The starting design was an 82-residue minibinder, modelled with its strands and loops against a HIT family protein from Candidatus Saccharibacteria bacterium oral taxon 488. Every structure and binding effect described here was computed, and none was measured.

Target sequence: MAVLDKNQCYLGKSFITLRQHKETLSDLDEVDWAELYQVIRQLEQAVKEAFGADVCNWECLMNNAVKAGQPTHVHWHLYPRYLGGATFAGEEFPDPKWPRHLEDAVHMVGDEIFREIMQALRSRLAGD

Starting design: DEEVKEVVRKKFPDADLDIVVIEPLSPGGEYAVVAAHKKQDYNYVIRVTRDANGKLEAKLLGVIDSPIGSPGERISVKTLPR

The two are predicted to dock like this:
């Protein structure tokens, strides 16, 4: 399952999570990895073509589940990065700490801009 | 979808969850759910199933890292069949 975040501190910021419960990367089978490969390829191409992303960073972070005493679940965050920032639908999406990660950054977009971001990605993804 | 949302919210009433994704896994019986926790830096990953009596039941499978109050919307990405 892929999800577009409403926090667009990086334009195209999204995450991927498994439908089946797997707690660690070593628990994934070849079918899981083949599906992940297809999702990563399409999402990276989509953000590069739609928004001009210069590079895509990916994180698989399990810390907050362990901190909370809850079961972990395999997922990845996509952080498209922009040398000099990006502009989309008349809104600026700066990348001001390049090459460093923006800690705790929030950029909530309005519903109309969120729909335009979603449509730009959906038009480049083969799905529903 | 409202039936699935209702059973999830009843199962986890103190979490005040925002439903982000409901994905059917089989016709009429099984759902994958992702729900944002409004006060914690993670989302719930929930399985919803329909029992033999037609009643929906929710089970927490695990959590995924997420900034507090960070909702989103599903993107469909085509993958090859298993």
């Amino acid at each position: 399952m892929a999800v577009l975040d409403k926090n667009q501190c990086y334009l195209g910021k999204s995450f991927i999570t498994l439908r089946q419960h797997k707690e660690t990367l070593s628990d994934l089978d070849e079918v899981d990895w083949a599906e992940l490969y297809q999702v990563i390829r399409q999402l990276e191409q989509a953000v590069k073509e739609a928004f001009g992303a210069d590079v895509c960073n990916w994180e698989c972070l399990m810390n907050n589940a362990v901190k909370a005493g809850q079961p972990t679940h395999v997922h990845w965050h996509l952080y498209p990065r922009y040398l000099g920032g990006a502009t989309f639908a008349g809104e600026e999406f700066p990348d001001p700490k390049w090459p460093r990660h923006l800690e705790d950054a929030v950029h909530m977009v309005g519903d109309e801009i969120f729909r335009e971001i979603m449509q730009a990605l959906r038009s480049r993804l083969a799905g529903d | 979808d409202e039936e699935v949302k209702e059973v999830v919210r009843k199962k986890f009433p103190d979490a005040d969850l925002d439903i982000v994704v409901i994905e059917p896994l089989s016709p009429g019986g099984e759902y994958a759910v992702v729900a944002a926790h409004k006060k914690q830096d993670y989302n719930y990953v929930i399985r919803v199933t329909r029992d033999a009596n037609g009643k929906l039941e929710a089970k927490l499978l695990g959590v995924i890292d997420s900034p507090i109050g960070s909702p989103g919307e599903r993107i469909s990405v085509k993958t090859l069949p298993r």

The binder's fourth strand, including V63, I64 and D65, lay against target H73, H75 and H77. Farther along, binder P71, E73 and I75 made backbone hydrogen bonds with target K6, L4 and A2, respectively, and the tail ran along the helix carrying target Q38 and Q42. All mutations below are in the binder.

## Trial 1: E23L+L61M+E73M

The E23L+L61M+E73M variant was predicted to bind less tightly than the starting design and was dropped. It gave no reliable pose, so its new contacts were unknown. Strand residues E23 and E73 had formed salt bridges, the first with target R19 and the second with target R115 and R122, while L61 had rested on target H21. Removing the acids may have hurt, but the mutations could not be separated.

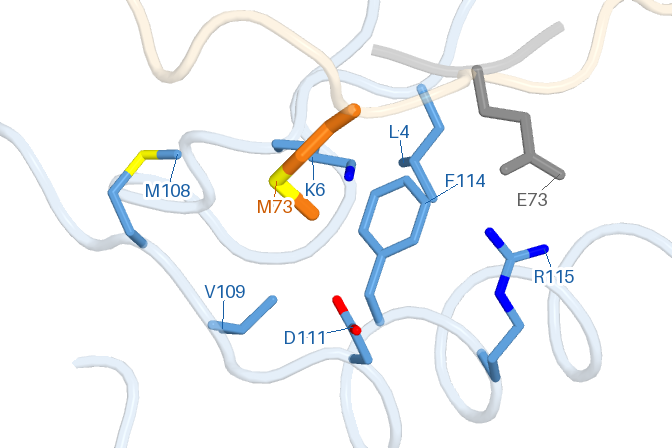
E73M laid onto the earlier design's pose near target L4, F114 and R115, with the old side chain gray, the new one orange and target residues blue. Here and below, any dashes link polar atoms that lie close in one sampled model; only those that persist from model to model count as bonds in the text.

## Trial 2: E73F

The calculation suggested that E73F alone weakened binding, again without a trustworthy pose. The glutamate had lain against target F114 and M118, which might seem to invite an aromatic ring. However, phenylalanine cannot pair with the neighbouring arginines, so I suspect the charge mattered, although bulk could also have contributed.

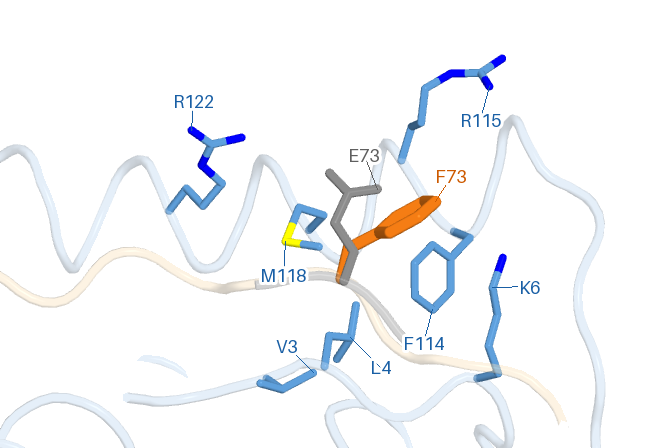
E73F near target F114, R115, M118 and R122.

## Trial 3: D41K+P71Y+L80F

With D41K+P71Y+L80F installed, the design was expected to be an inferior binder. Loop residue 41 traded its salt bridge to target K67 for one to target D104 and kept only its backbone bond to target N64. Y71 and F80 repeated the old contacts with target K6 and Q38, so the rings found no new partners. The cause of the decline remained unclear.

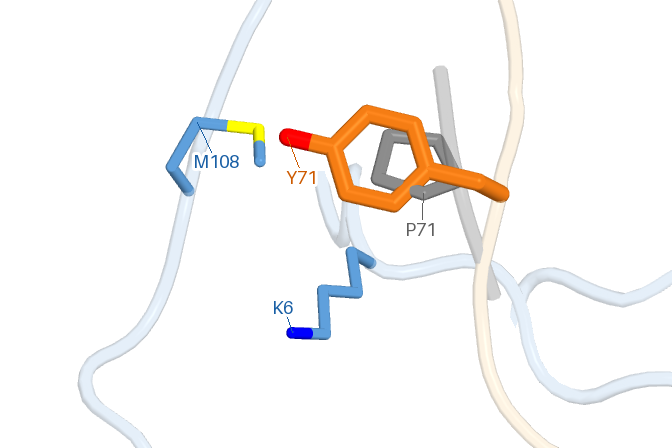
P71Y beside target K6 and M108.

## Trial 4: E23M+R74F

With E23M+R74F in place, predicted binding fell. M23 still touched target M1 and R19 but could not form the salt bridge. F74, on the fifth strand, added packing against target M1 and kept its backbone bond to target R122. Binder D41 also lost contacts with target N64 and K67, so the added packing may have been outweighed by polar losses.

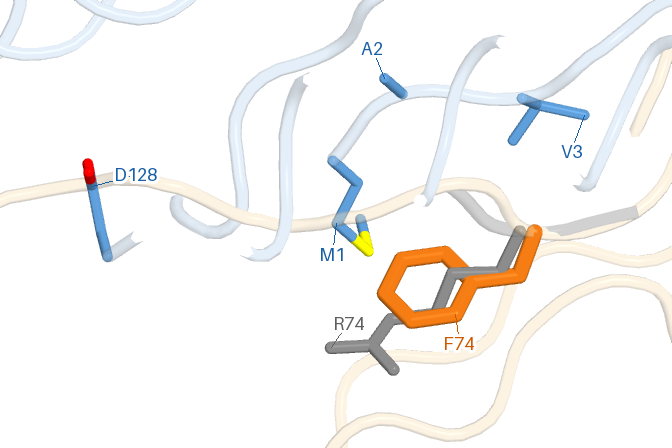
R74F near target M1, A2 and V3.

## Trial 5: P67E

Against the target, P67E made for a better binder in the model and became the best design so far. The loop proline had made no consistent contact. Glutamate formed a salt bridge with target K13 and hydrogen-bonded to target N7, whose backbone binder S70 now reached too. An acid probably suited this polar, basic patch, and removing proline may have let the loop adjust.

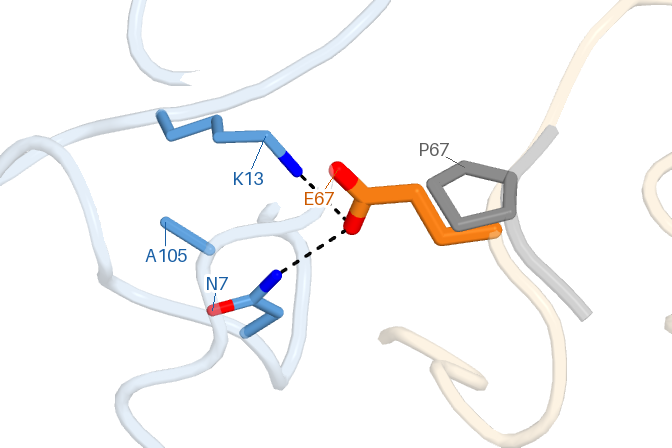
P67E beside target N7, K13 and A105.

## Trial 6: I19A+L80P

The I19A+L80P variant was predicted to bind far more tightly than the best design so far and replaced it. I19 had made no lasting contact and A19 only grazed target K6, but neighbouring binder D18 gained a backbone hydrogen bond to that lysine. In the tail, P80 stayed against target Q38 while losing the backbone bond. A smaller residue 19 may have let its loop approach, though either mutation could have driven the gain.

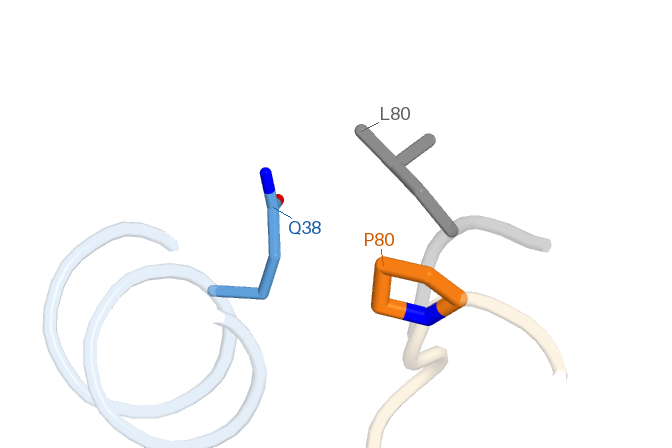
L80P against target Q38.

## Trial 7: D41Q+I75R

The model indicated that D41Q+I75R weakened binding greatly, and it found no dependable pose. D41 had been making a backbone bond to target N64, whereas I75 had nestled among target A2, V3, L4, L43 and M118. Putting a charge into that greasy pocket was the likelier problem, although it was not tested alone.

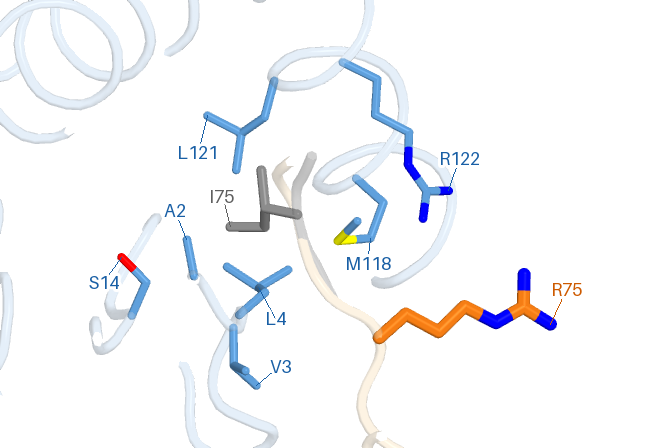
I75R laid onto the earlier design's pose near target A2, V3, L4 and M118.

## Trial 8: I64L

With I64L installed, the design came out as an equivalent binder by prediction, so isoleucine stayed. This strand position kept its packing on target F15 and H75 and exchanged target H73 for T17. The surface apparently accepted either shape of a medium-sized aliphatic side chain.

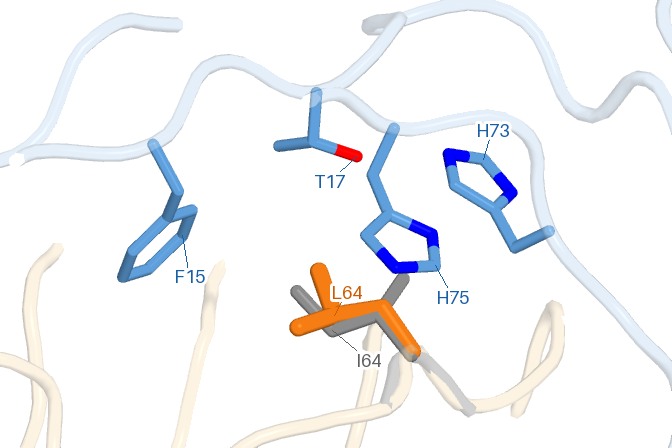
I64L among target F15, T17, H73 and H75.

## Trial 9: A19Y+V21A

With A19Y+V21A in place, computed binding fell sharply. Y19 found no stable partner, and binder D18 lost its bond to target K6. On the first strand, V21 had packed against target V3, while A21 touched target M1 instead. A bulkier loop residue and a trimmed strand contact could each have spoiled the fit.

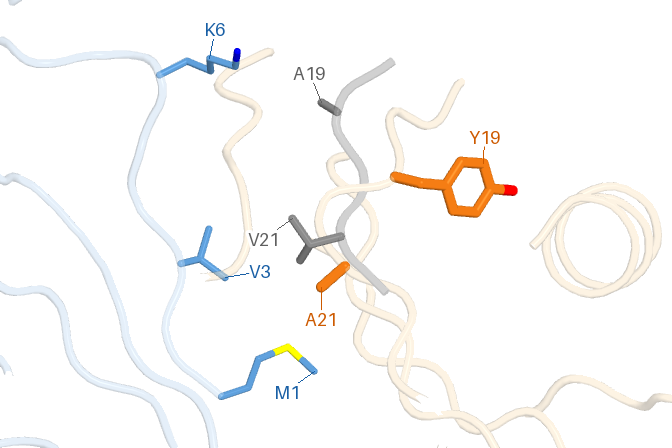
V21A and A19Y near target M1, V3 and K6.

## Trial 10: V34M+L61F

V34M+L61F made for a much worse binder in the prediction. Both larger strand residues kept their old partners, with M34 adding target T17 and F61 adding target H73. Meanwhile, binder D18, V21 and E23 lost contacts with target K6, V3 and R19, respectively. Extra bulk may have shifted the binder enough to cost more than it gained.

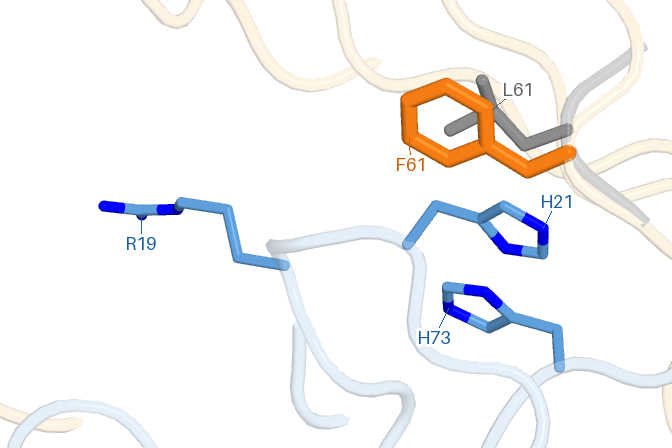
L61F near target R19, H21 and H73.

## Trial 11: A32L

The A32L variant was predicted to bind about as tightly as the best design so far and was not kept. On the second strand, alanine had only brushed target M1, whereas leucine packed against target M1 and R19. Binder E23 moved its packing from R19 to M1, which suggested that contacts were largely redistributed.

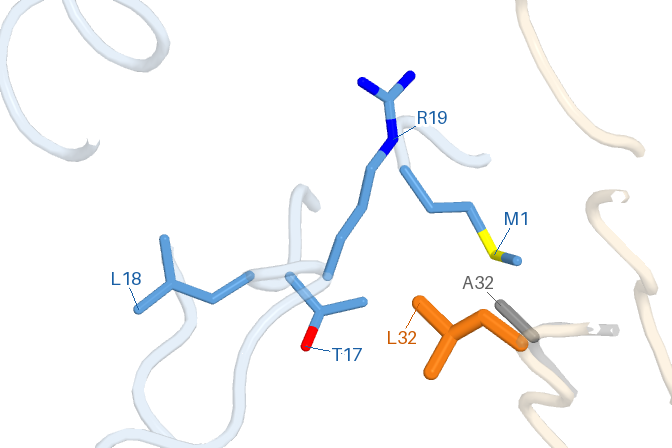
A32L near target M1, T17 and R19.

## Trial 12: V45I+V63P+E73R

The calculation suggested that V45I+V63P+E73R weakened binding severely, leaving no credible pose. V45 had touched target H73, V63 had made backbone bonds with target P71 and H73, and E73 had paired with target R122. Proline lacks the backbone NH used in strand pairing, and arginine at 73 would face a like charge. Either could explain the result.

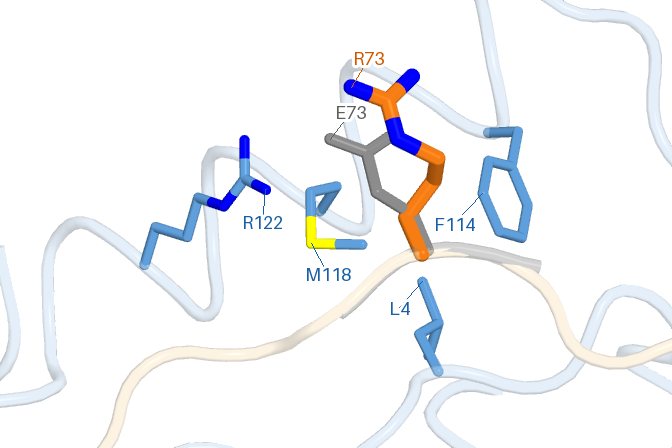
E73R near target L4, F114, M118 and R122.

## Trial 13: A19E

With A19E installed, the design was expected to be a far inferior binder. Glutamate turned alanine's glancing contact with target K6 into a salt bridge, but binder D18 lost its backbone bond to that lysine and binder V63 lost its bond to target H73. Together with the earlier isoleucine and tyrosine, this suggested that small size mattered more here than complementary charge.

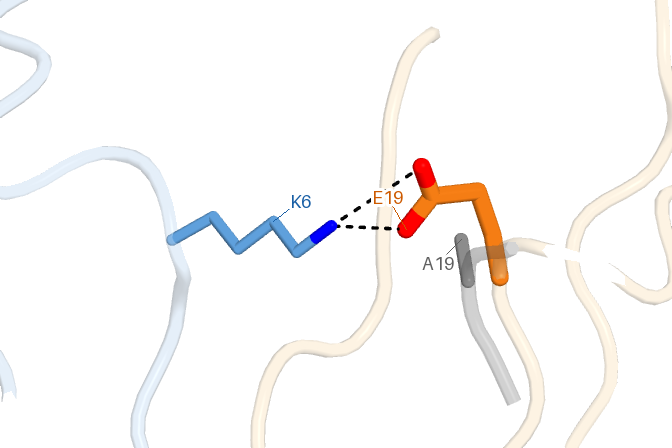
A19E beside target K6.

## Trial 14: N43Y+R74Q

With N43Y+R74Q in place, modelled binding declined. On the third strand, tyrosine packed against target F15, which asparagine had hardly reached. Q74 kept the arginine's contacts with target M1 and R122. These local contacts did not explain the result, though binder D18 again lost its bond to target K6.

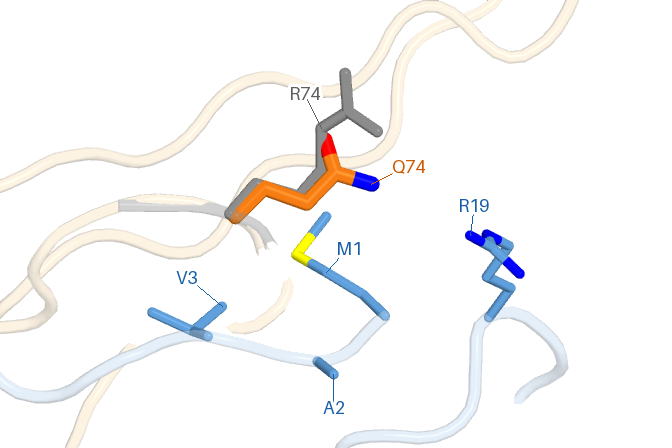
R74Q near target M1, A2, V3 and R19.

## Trial 15: I68L+R74L+S76P

I68L+R74L+S76P made for a better predicted binder and became the best design so far. Where I68 had no regular partner, L68 packed on target D104 and made a backbone bond to target N7. L74 kept its contact with target M1 but lost the backbone bond to target R122. P76 lay against target R122 and L125, whereas serine had touched target G127. Better seating of both loops was plausible, but no mutation could be credited individually.

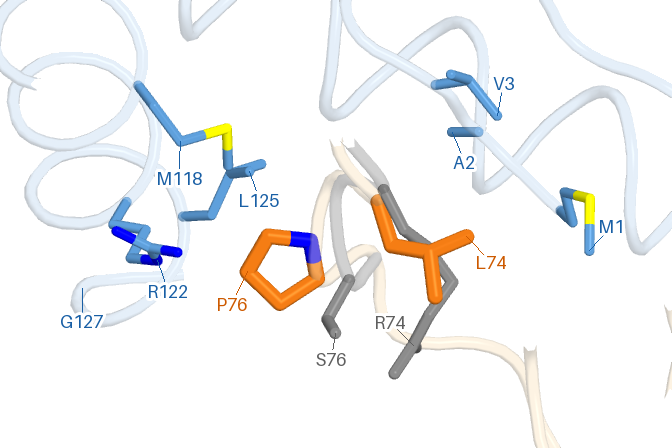
R74L and S76P near target M1, R122 and L125.

## Trial 16: D41P

The D41P variant was predicted to bind about as tightly as the best design so far, so aspartate stayed. Proline kept the backbone bond and packing with target N64 but lost the side-chain hydrogen bond and the salt bridge to target K67. The acid therefore seemed dispensable, making it a weaker suspect in trials 3 and 7.

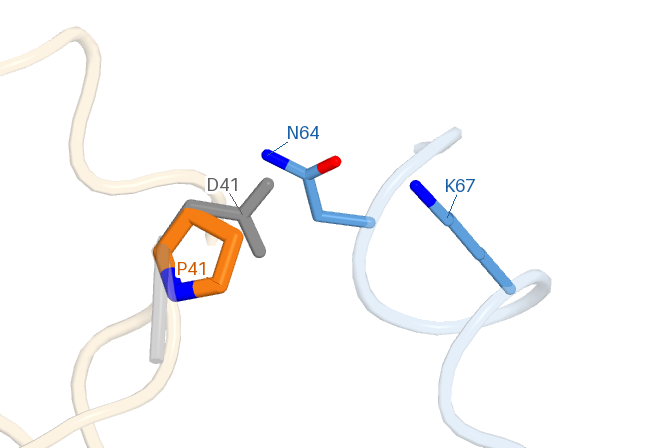
D41P beside target N64 and K67.

## Trial 17: D14K+D65Q+S70T

The model indicated that D14K+D65Q+S70T weakened binding greatly, and the variant was discarded. Loop position 14 had no persistent contact before or after. Q65 kept the aspartate's contacts and added hydrogen bonds to target M62 and N63. T70, however, merely packed against target K6, losing serine's backbone bonds to target D5 and K6, and binder D18 lost its bond to K6 too. Branching at 70 may have disturbed the loop, though this was not isolated.

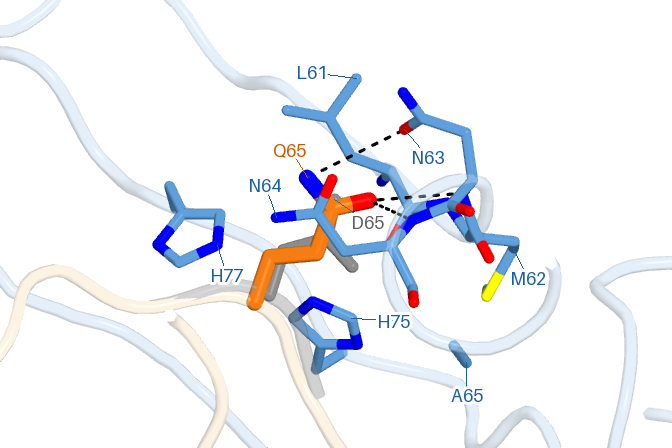
D65Q near target M62, N63, N64, H75 and H77.

## The final design and what the target wants

The best design overall came from trial 15. It carried I19A+P67E+I68L+R74L+S76P+L80P and was predicted to bind far better than the start, with a confidently modelled interface.

Final design: DEEVKEVVRKKFPDADLDAVVIEPLSPGGEYAVVAAHKKQDYNYVIRVTRDANGKLEAKLLGVIDSELGSPGELIPVKTPPR

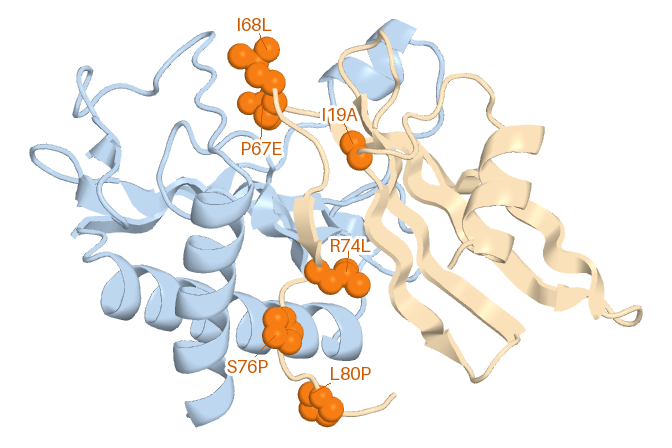
The whole final complex, with the target pale blue, the binder pale orange and side chains that differ from the start as orange spheres.

The predictions favored backbone hydrogen bonding to the target's N-terminal segment, supplied by binder D18, S70, G72, E73 and I75. They also favored keeping V63 and D65 bonded along the target's histidine-bearing region. Hydrophobic packing came from binder I75 and V77 near target A2 and L43, and from isoleucine or leucine at 64 against target F15.

The clearest side-chain preferences were alanine at binder position 19 and glutamate at 67 and 73. E73 paired with target R122, while E67 ended up hydrogen-bonded to target Y79 and K13 without its original salt bridge. Leucines at 68 and 74 and prolines at 76 and 80 were supported only in combination, and positions 32 and 41 each tolerated a substitution.

The predictions argued against losing the acid at 73 or enlarging 19 and, less directly, against charge at 75, proline at 63, threonine at 70 and added bulk at 34 and 61. New side-chain contacts repeatedly failed to improve predicted binding when existing backbone bonds were lost, especially the one from binder D18 to target K6.